# Substitutions in a nanobody against a DUF4817 domain-containing protein

The target, a DUF4817 domain-containing protein from Araneoidea: MWTPQQKAQCVSWFIETKSDTQVQRNFRTNFQRDPPSRPSIRAWHTSFMSTGSVLHKSGAGRPSTSPENVERIRP

The starting nanobody, numbered sequentially and not by an antibody scheme: QVQLQESGGGLVQPGGSLTLSCAASGYTSNILIMGWFRQAPGKENEGVAAIDVRRGATTYADSVKGRFTISRDNAKDTVYLRMNSLKPEDTAIYYCASLTLLPYSDNAYQYWGQGTQVTVSS

Structure prediction before any mutation:
């Protein structure tokens, strides 16, 4: 339902505003769609600060020592 | 692609201070958030601080609030983590990370640096 781009933008807006309701308003303006729930927005921010991932996966953001240090954020 | 290069780690005594730097290069215009994560031996990776690129707003883990400050150089794609009142429990490898959007894509990517060691020991 929510794209990785939409989730990442919500995390950034939550950092900016500290307000899940303001994130919802920004989402509606930017994407012209009904926004994610307030609990979802908070959960994505919490997951980002826990592991570096917005997908709620424990340990999913663990750094890699491979030549490509990239992690795709999944839907 | 975004490349991240950390520097500034080292050995410091408890109560001391240290500042980490992270320089970003590559497709830096699409970076949305930069942040610091750390991993202590035998522990899971954890977020420390993050800053949104557009507005410079910050967020911190509870364990470091009041002691650590993340900042960004407006003229460069560089973020800093100033760490004060360091404790042995802050000992870890510190990784810089970026959350990057691609234009015209539903995808987002998180990029990681190679890490820099911070050791707090008397």
């Amino acid at each position: 339902m929510w794209t990785p781009q939409q989730k990442a933008q919500c995390v950034s807006w939550f950092i900016e505003t500290k307000s899940d309701t303001q994130v919802q308003r920004n989402f509606r303006t930017n994407f012209q769609r009904d926004p994610p729930s307030r609990p979802s927005i908070r959960a994505w921010h919490t997951s980002f600060m826990s592991t570096g991932s917005v997908l709620h996966k424990s340990g999913a953001g663990r750094p890699s020592t491979s030549p490509e240090n990239v992690e795709r954020i999944r839907p | 692609q975004v490349q991240l290069q950390e520097s500034g780690g080292g050995l410091v005594q408890p109560g001391g201070s240290l500042t980490l730097s992270c320089a970003a290069s590559g497709y830096t215009s699409n970076i949305l958030i930069m942040g610091w994560f750390r991993q202590a031996p035998g522990k899971e990776n954890e977020g420390v601080a993050a800053i949104d690129v557009r507005r410079g707003a910050t967020t911190y883990a509870d364990s470091v609030k009041g002691r650590f400050t993340i900042s960004r150089d407006n003229a460069k794609d560089t973020v800093y983590l100033r760490m004060n009142s360091l404790k042995p429990e802050d000992t870890a490898i510190y990784y810089c990370a970026s959350l990057t959007l691609l234009p015209y894509s539903d995808n987002a990517y998180q990029y990681w640096g190679q890490g820099t060691q911070v050791t707090v020991s008397s």

Every structure and binding outcome here is computed, and none has been measured.

1. What does A50M/T58V/D106Y do to the starting binder? Predicted binding stays about the same, so the start remains the template, the best design so far. In CDR2, M50 packs against target I15, F48 and M49, which alanine only grazed. V58 and CDR3's Y106 keep their backbone hydrogen bonds to target K18 and Q5, respectively. Such bonds need no particular side chain, which may explain the tolerance.

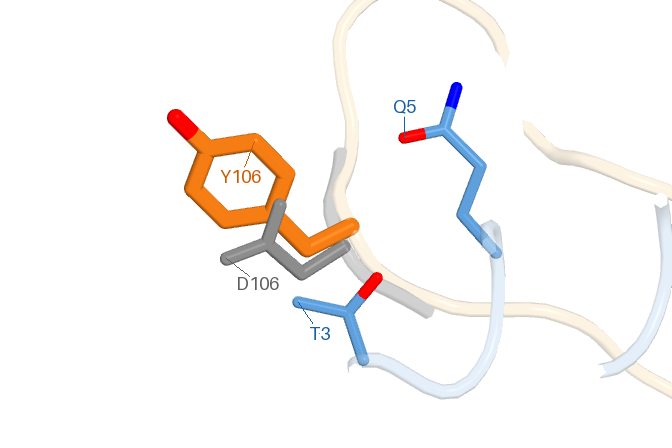
D106Y beside target T3 and Q5, with the old side chain gray, the new one orange and target residues blue. The close-ups each come from a single predicted structure, whose polar contacts are dashed; only those that persist from model to model count as bonds in the text.

2. How does T59F fare in CDR2? It is predicted to weaken binding. The ring keeps threonine's contacts with target I15 and M49 and adds K18 and H45, but binder A57 loses I15. The extra bulk may disturb the loop's fit, though the contacts do not settle the cause.

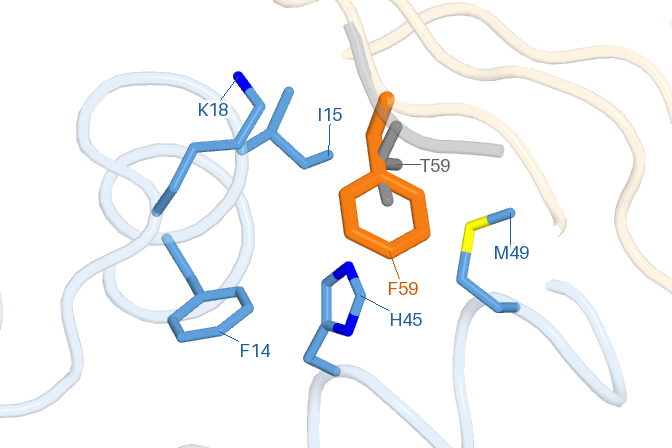
T59F with target F14, I15, K18, H45 and M49.

3. What happens with N107Y in CDR3? Predicted binding weakens. Asparagine only brushed target P4 and Q5, whereas tyrosine hydrogen-bonds to target R72 and lies against R72 and R74. These apparent gains leave the decline unexplained.

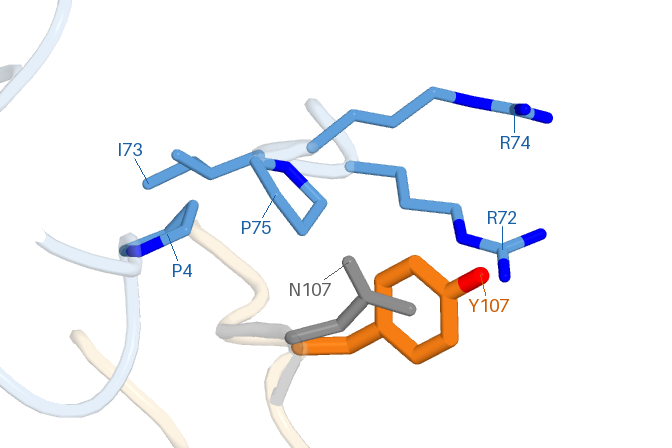
N107Y with target P4, R72, I73, R74 and P75.

4. What is the effect of D52S in CDR2? This substitution is predicted to strengthen binding, and the variant becomes the template. Aspartate placed a negative charge close to the target's negative E16. Serine is small and neutral, keeps the contact and forms a hydrogen bond to E16. Relief of charge repulsion is the likely reason for the gain.

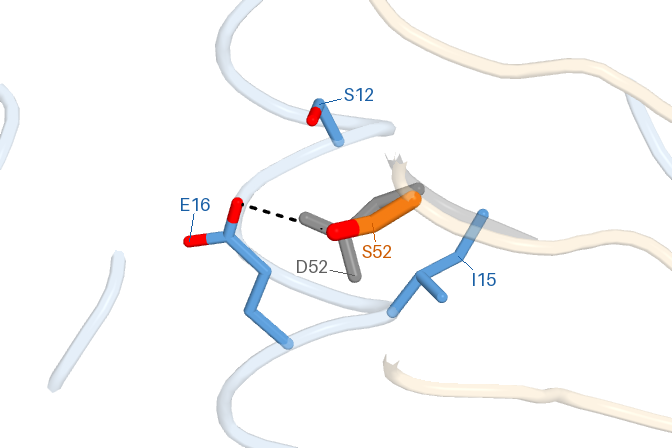
D52S with target S12, I15 and E16.

5. Where does L99A in CDR3 lead? It is predicted to weaken binding greatly. Leucine rested on target A8, F48 and I73, while alanine makes no lasting contact. The pose shifts, binder L32 leaves target S12, and binder D106 loses both target T3 and its backbone bond to Q5. Leucine appears to fill a hydrophobic space that steadies the wider interface.

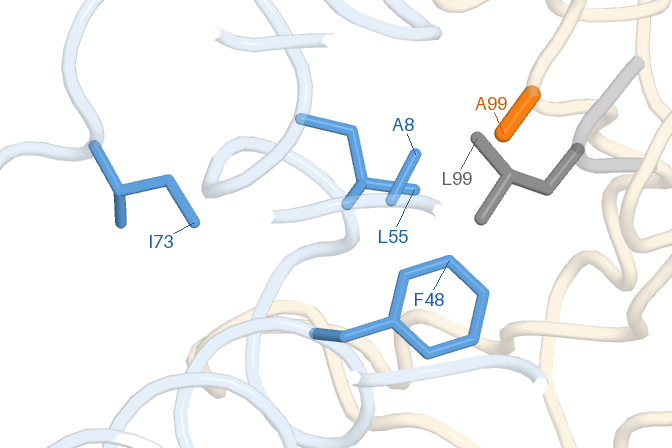
L99A with target A8, F48, L55 and I73.

6. What comes of L32A/R54Y/L101F, one substitution in each CDR? Weaker binding is predicted. Binder A32 gives up leucine's packing on target A8 and S12, and Y54 forfeits arginine's salt bridge to target E16. Binder F101 extends its contact from target Q5 to A8 and Q9. The losses plausibly outweigh this gain, but their shares cannot be separated.

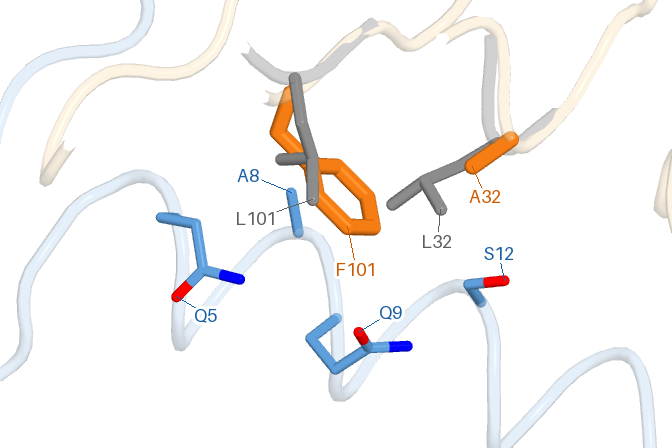
L101F and L32A with target Q5, A8, Q9 and S12.

7. How does the template respond to S52R/T59A/A108T? Predicted binding is much weaker, and no reliable pose emerges. In the template, S52 hydrogen-bonds to target E16, T59 meets target I15 and M49, and CDR3's A108 sits against target P4 and I73. Arginine might seem a natural partner for E16, but it could crowd the site. Any of the three substitutions may be responsible.

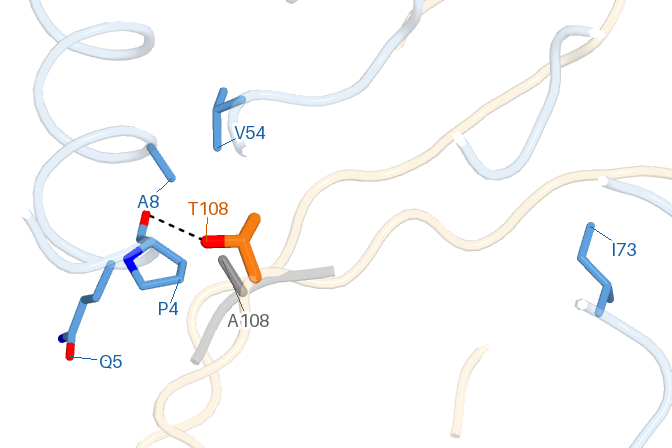
A108T with target P4, Q5, A8, V54 and I73.

8. What does R54Y/T59D/L99Y change? The variant is predicted to weaken binding. Binder Y54 again lacks the salt bridge to target E16, and D59 trades packing on target M49 for a hydrogen bond to H45. Binder Y99 keeps target F48 and I73, loses A8, and bonds to the backbone of target G52 and S53. The new polar contacts seem not to repay the losses, though no substitution is isolated.

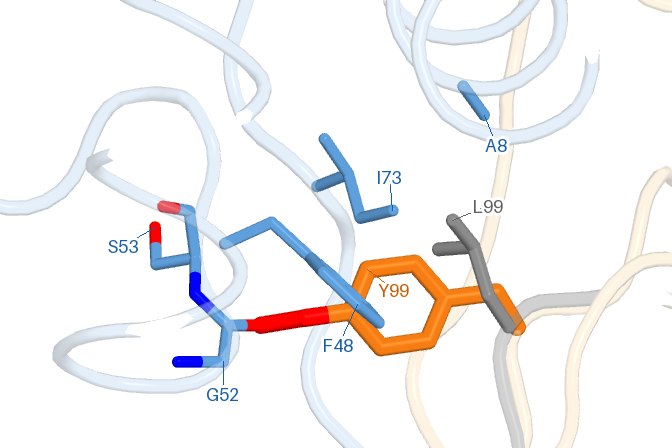
L99Y with target A8, F48, G52, S53 and I73.

9. What is the result of I33M/L99R/Q110N? Binding is predicted to weaken sharply, with the binder's placement left uncertain. In the template, CDR1's I33 covers target V11, S12, I15 and F48, and CDR3's Q110 bonds to the backbone of target G52 and E71. Putting a charge into the hydrophobic site of binder L99 is a plausible cause, but the other substitutions may contribute.

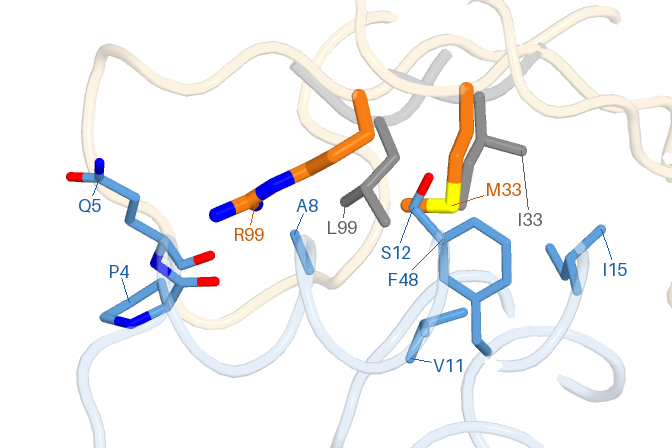
I33M and L99R with target P4, Q5, A8, V11, S12, I15 and F48.

10. How does A57V/A108G/Y109F turn out? It is predicted to weaken binding considerably, and the pose moves. Binder V57 keeps target E16 but loses I15. In CDR3, G108 and F109 hold no stable contacts, where alanine met target P4 and I73 and tyrosine met V70 and R72. Glycine's flexibility may loosen the loop, although this variant cannot single it out.

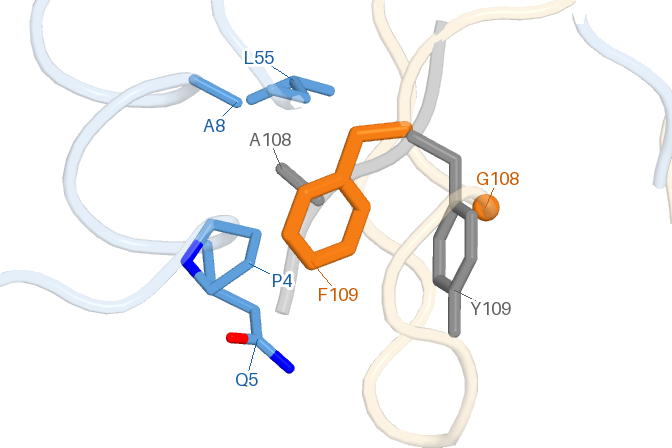
Y109F and A108G with target P4, Q5, A8 and L55, the template laid onto the variant's pose.

11. What follows from L32F/D106L/Y109F? Predicted binding weakens greatly, and there is no dependable pose to inspect. The template's L32 touches target A8 and S12, its D106 meets T3 and Q5, and its Y109 meets V70 and R72. Y109F also appears in variant 10, which makes it a suspect, but it is never tried alone.

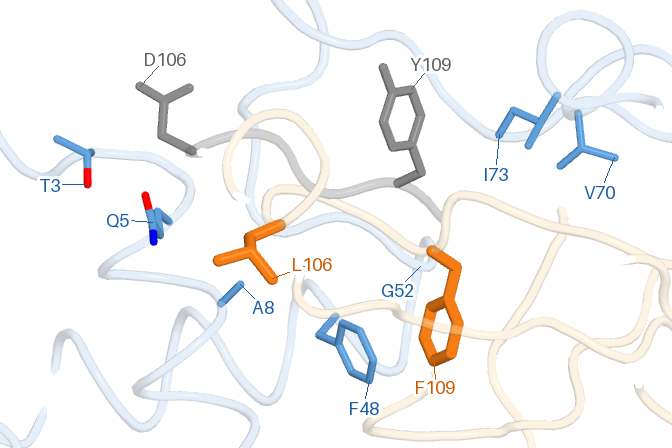
Y109F and D106L with target T3, Q5, A8, F48, G52, V70 and I73.

12. Does L32I in CDR1 make a difference? Predicted binding hardly moves, and the template stays. Isoleucine keeps target A8 but drops S12, and binder L99 loses its contact with target F48. An aliphatic side chain of the same size seems adequate here despite these small rearrangements.

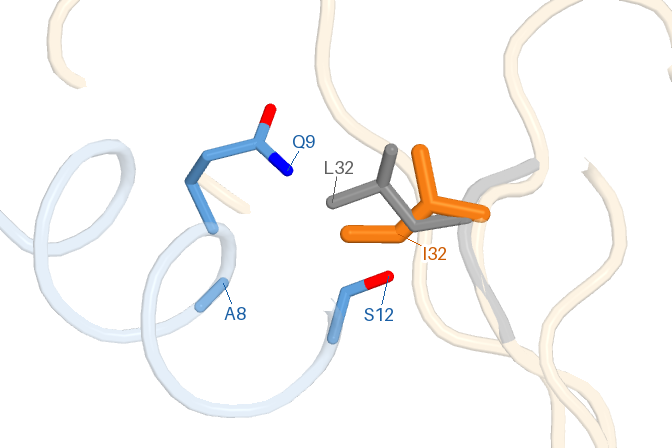
L32I with target A8, Q9 and S12.

13. What about L32K/R55F/Y111W? A large weakening of binding is predicted. Binder K32 loses target A8 and only skims S12, while CDR2's F55 stays against target E16. In CDR3, W111 fails to keep tyrosine's contact with target V70, and binder L99 loses target F48 and I73. The substitutions at 32 and 111 look the likelier causes, since both shed packing.

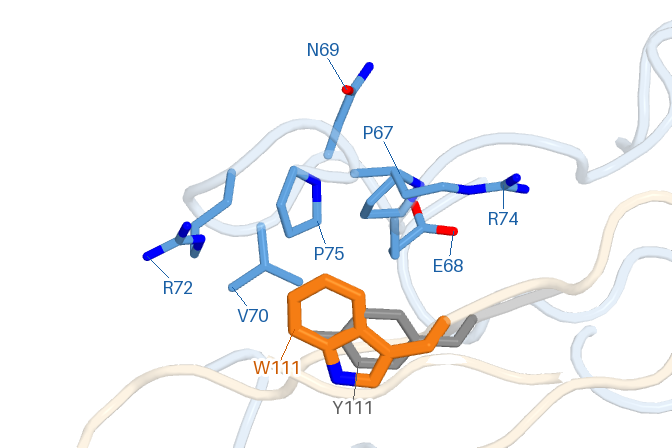
Y111W with target P67, E68, N69, V70, R72, R74 and P75.

14. How does I33V/Y109K/Q110M compare with the template? It is predicted to strengthen binding and becomes the new template, carrying D52S forward. Binder V33 releases target V11 but keeps S12, I15 and F48. Binder K109 meets target E68 in place of V70 and R72, a suitable pairing of charges, although no salt bridge is seen. Binder M110 exchanges glutamine's hydrogen bonds for packing on target F48, which binder A50 now also reaches, and binder L99 and A108 leave target I73. Fuller burial of F48 may explain the gain, but the credit belongs to the three substitutions together.

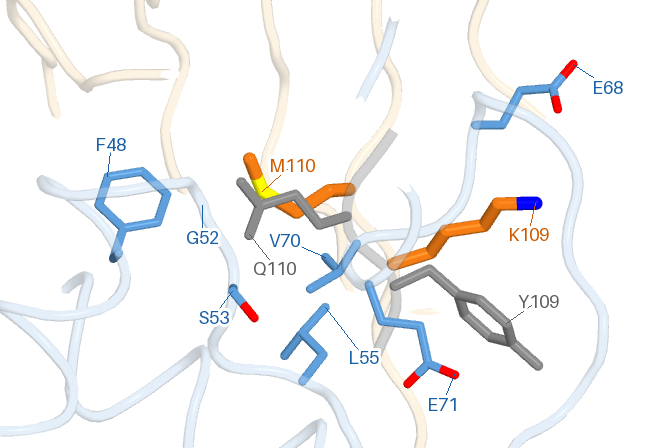
Q110M and Y109K with target F48, G52, S53, L55, E68, V70 and E71.

15. What does L101D do in CDR3? It leaves predicted binding essentially unchanged and is not kept. Aspartate still lies against target Q5 and adds a hydrogen bond to it, while binder L32 loses target Q9 and S12. Glutamine can take a polar partner, so the gain and loss may cancel.

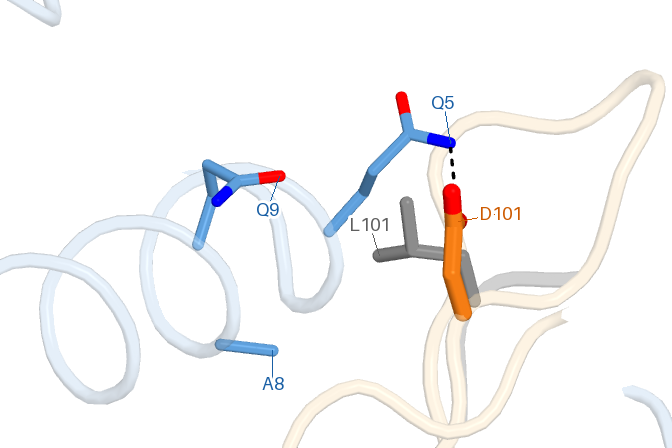
L101D with target Q5, A8 and Q9.

16. What happens with R55F alone? No real change in binding is predicted, so the template stands. Phenylalanine rests against target E16 as arginine did. Unlike binder R54, R55 made no salt bridge, which may be why its charge is dispensable.

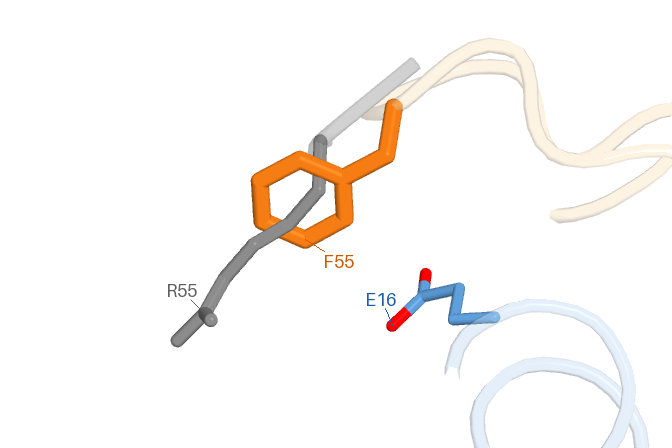
R55F beside target E16.

17. What is the outcome of S52Y/R55N/L99N? Binding is predicted to be far weaker, and no trustworthy pose is found. The template's S52 and R55 both touch target E16, and its L99 now nestles among target A8, V11, F48 and L55. Polar asparagine probably suits that site poorly, and tyrosine may be too large at 52, but their effects cannot be told apart.

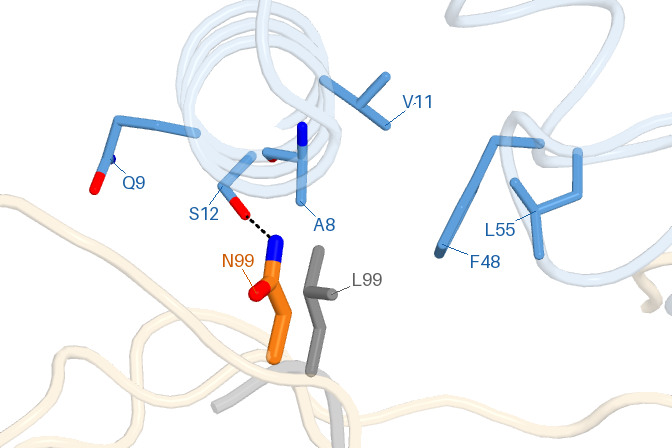
L99N with target A8, Q9, V11, S12, F48 and L55.

18. Does T58L in CDR2 matter? Predicted binding is about level with the template, which is retained. Leucine preserves the backbone hydrogen bond to target K18, as valine did in variant 1, suggesting that the side chain matters little here.

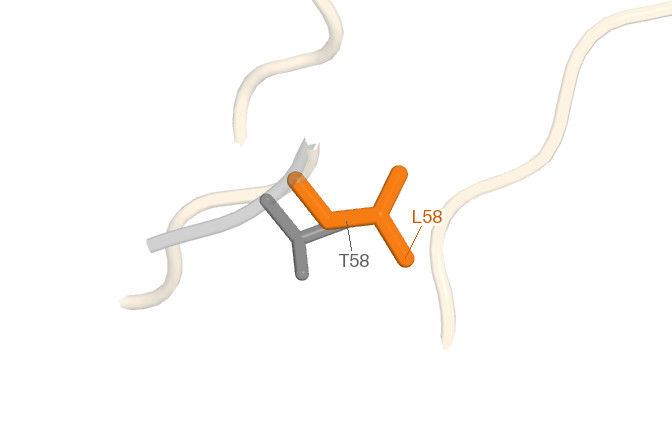
T58L, with no target residue near enough to be drawn.

The best design overall is variant 14, which carries I33V/D52S/Y109K/Q110M. It has a confidently modelled interface and is predicted to bind far more strongly than the start.

Its sequence: QVQLQESGGGLVQPGGSLTLSCAASGYTSNILVMGWFRQAPGKENEGVAAISVRRGATTYADSVKGRFTISRDNAKDTVYLRMNSLKPEDTAIYYCASLTLLPYSDNAKMYWGQGTQVTVSS

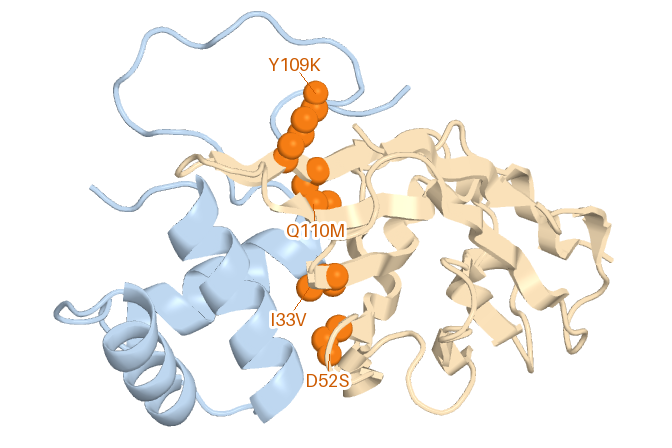
The whole final complex, with the target pale blue, the binder pale orange and the side chains that differ from the start as orange spheres.

The predictions favor hydrophobic cover for the target's helical surface around A8, V11, I15 and F48. Binder V33, framework F37, A50, L99 and M110 converge on target F48, while binder L32 covers target A8 and binder T59 meets target I15 and M49. Leucine is the preferred residue at 99: alanine is very costly on its own, and every combination that replaces leucine also fares worse.

At target E16, the predictions favor a small, neutral residue at binder 52 and, on less direct evidence, arginine at 54 for the salt bridge. Lysine at binder 109, near target E68, is supported only as part of a combination. Binder G47, T58 and D106 supply backbone hydrogen bonds, and positions 55, 58 and 101 tolerate the single substitutions tried.

The models argue against an acidic residue at binder 52, a shortened or polar side chain at 99, phenylalanine at 59 and tyrosine at 107. The last two add contacts yet weaken predicted binding, so a larger footprint alone is a poor guide for this target.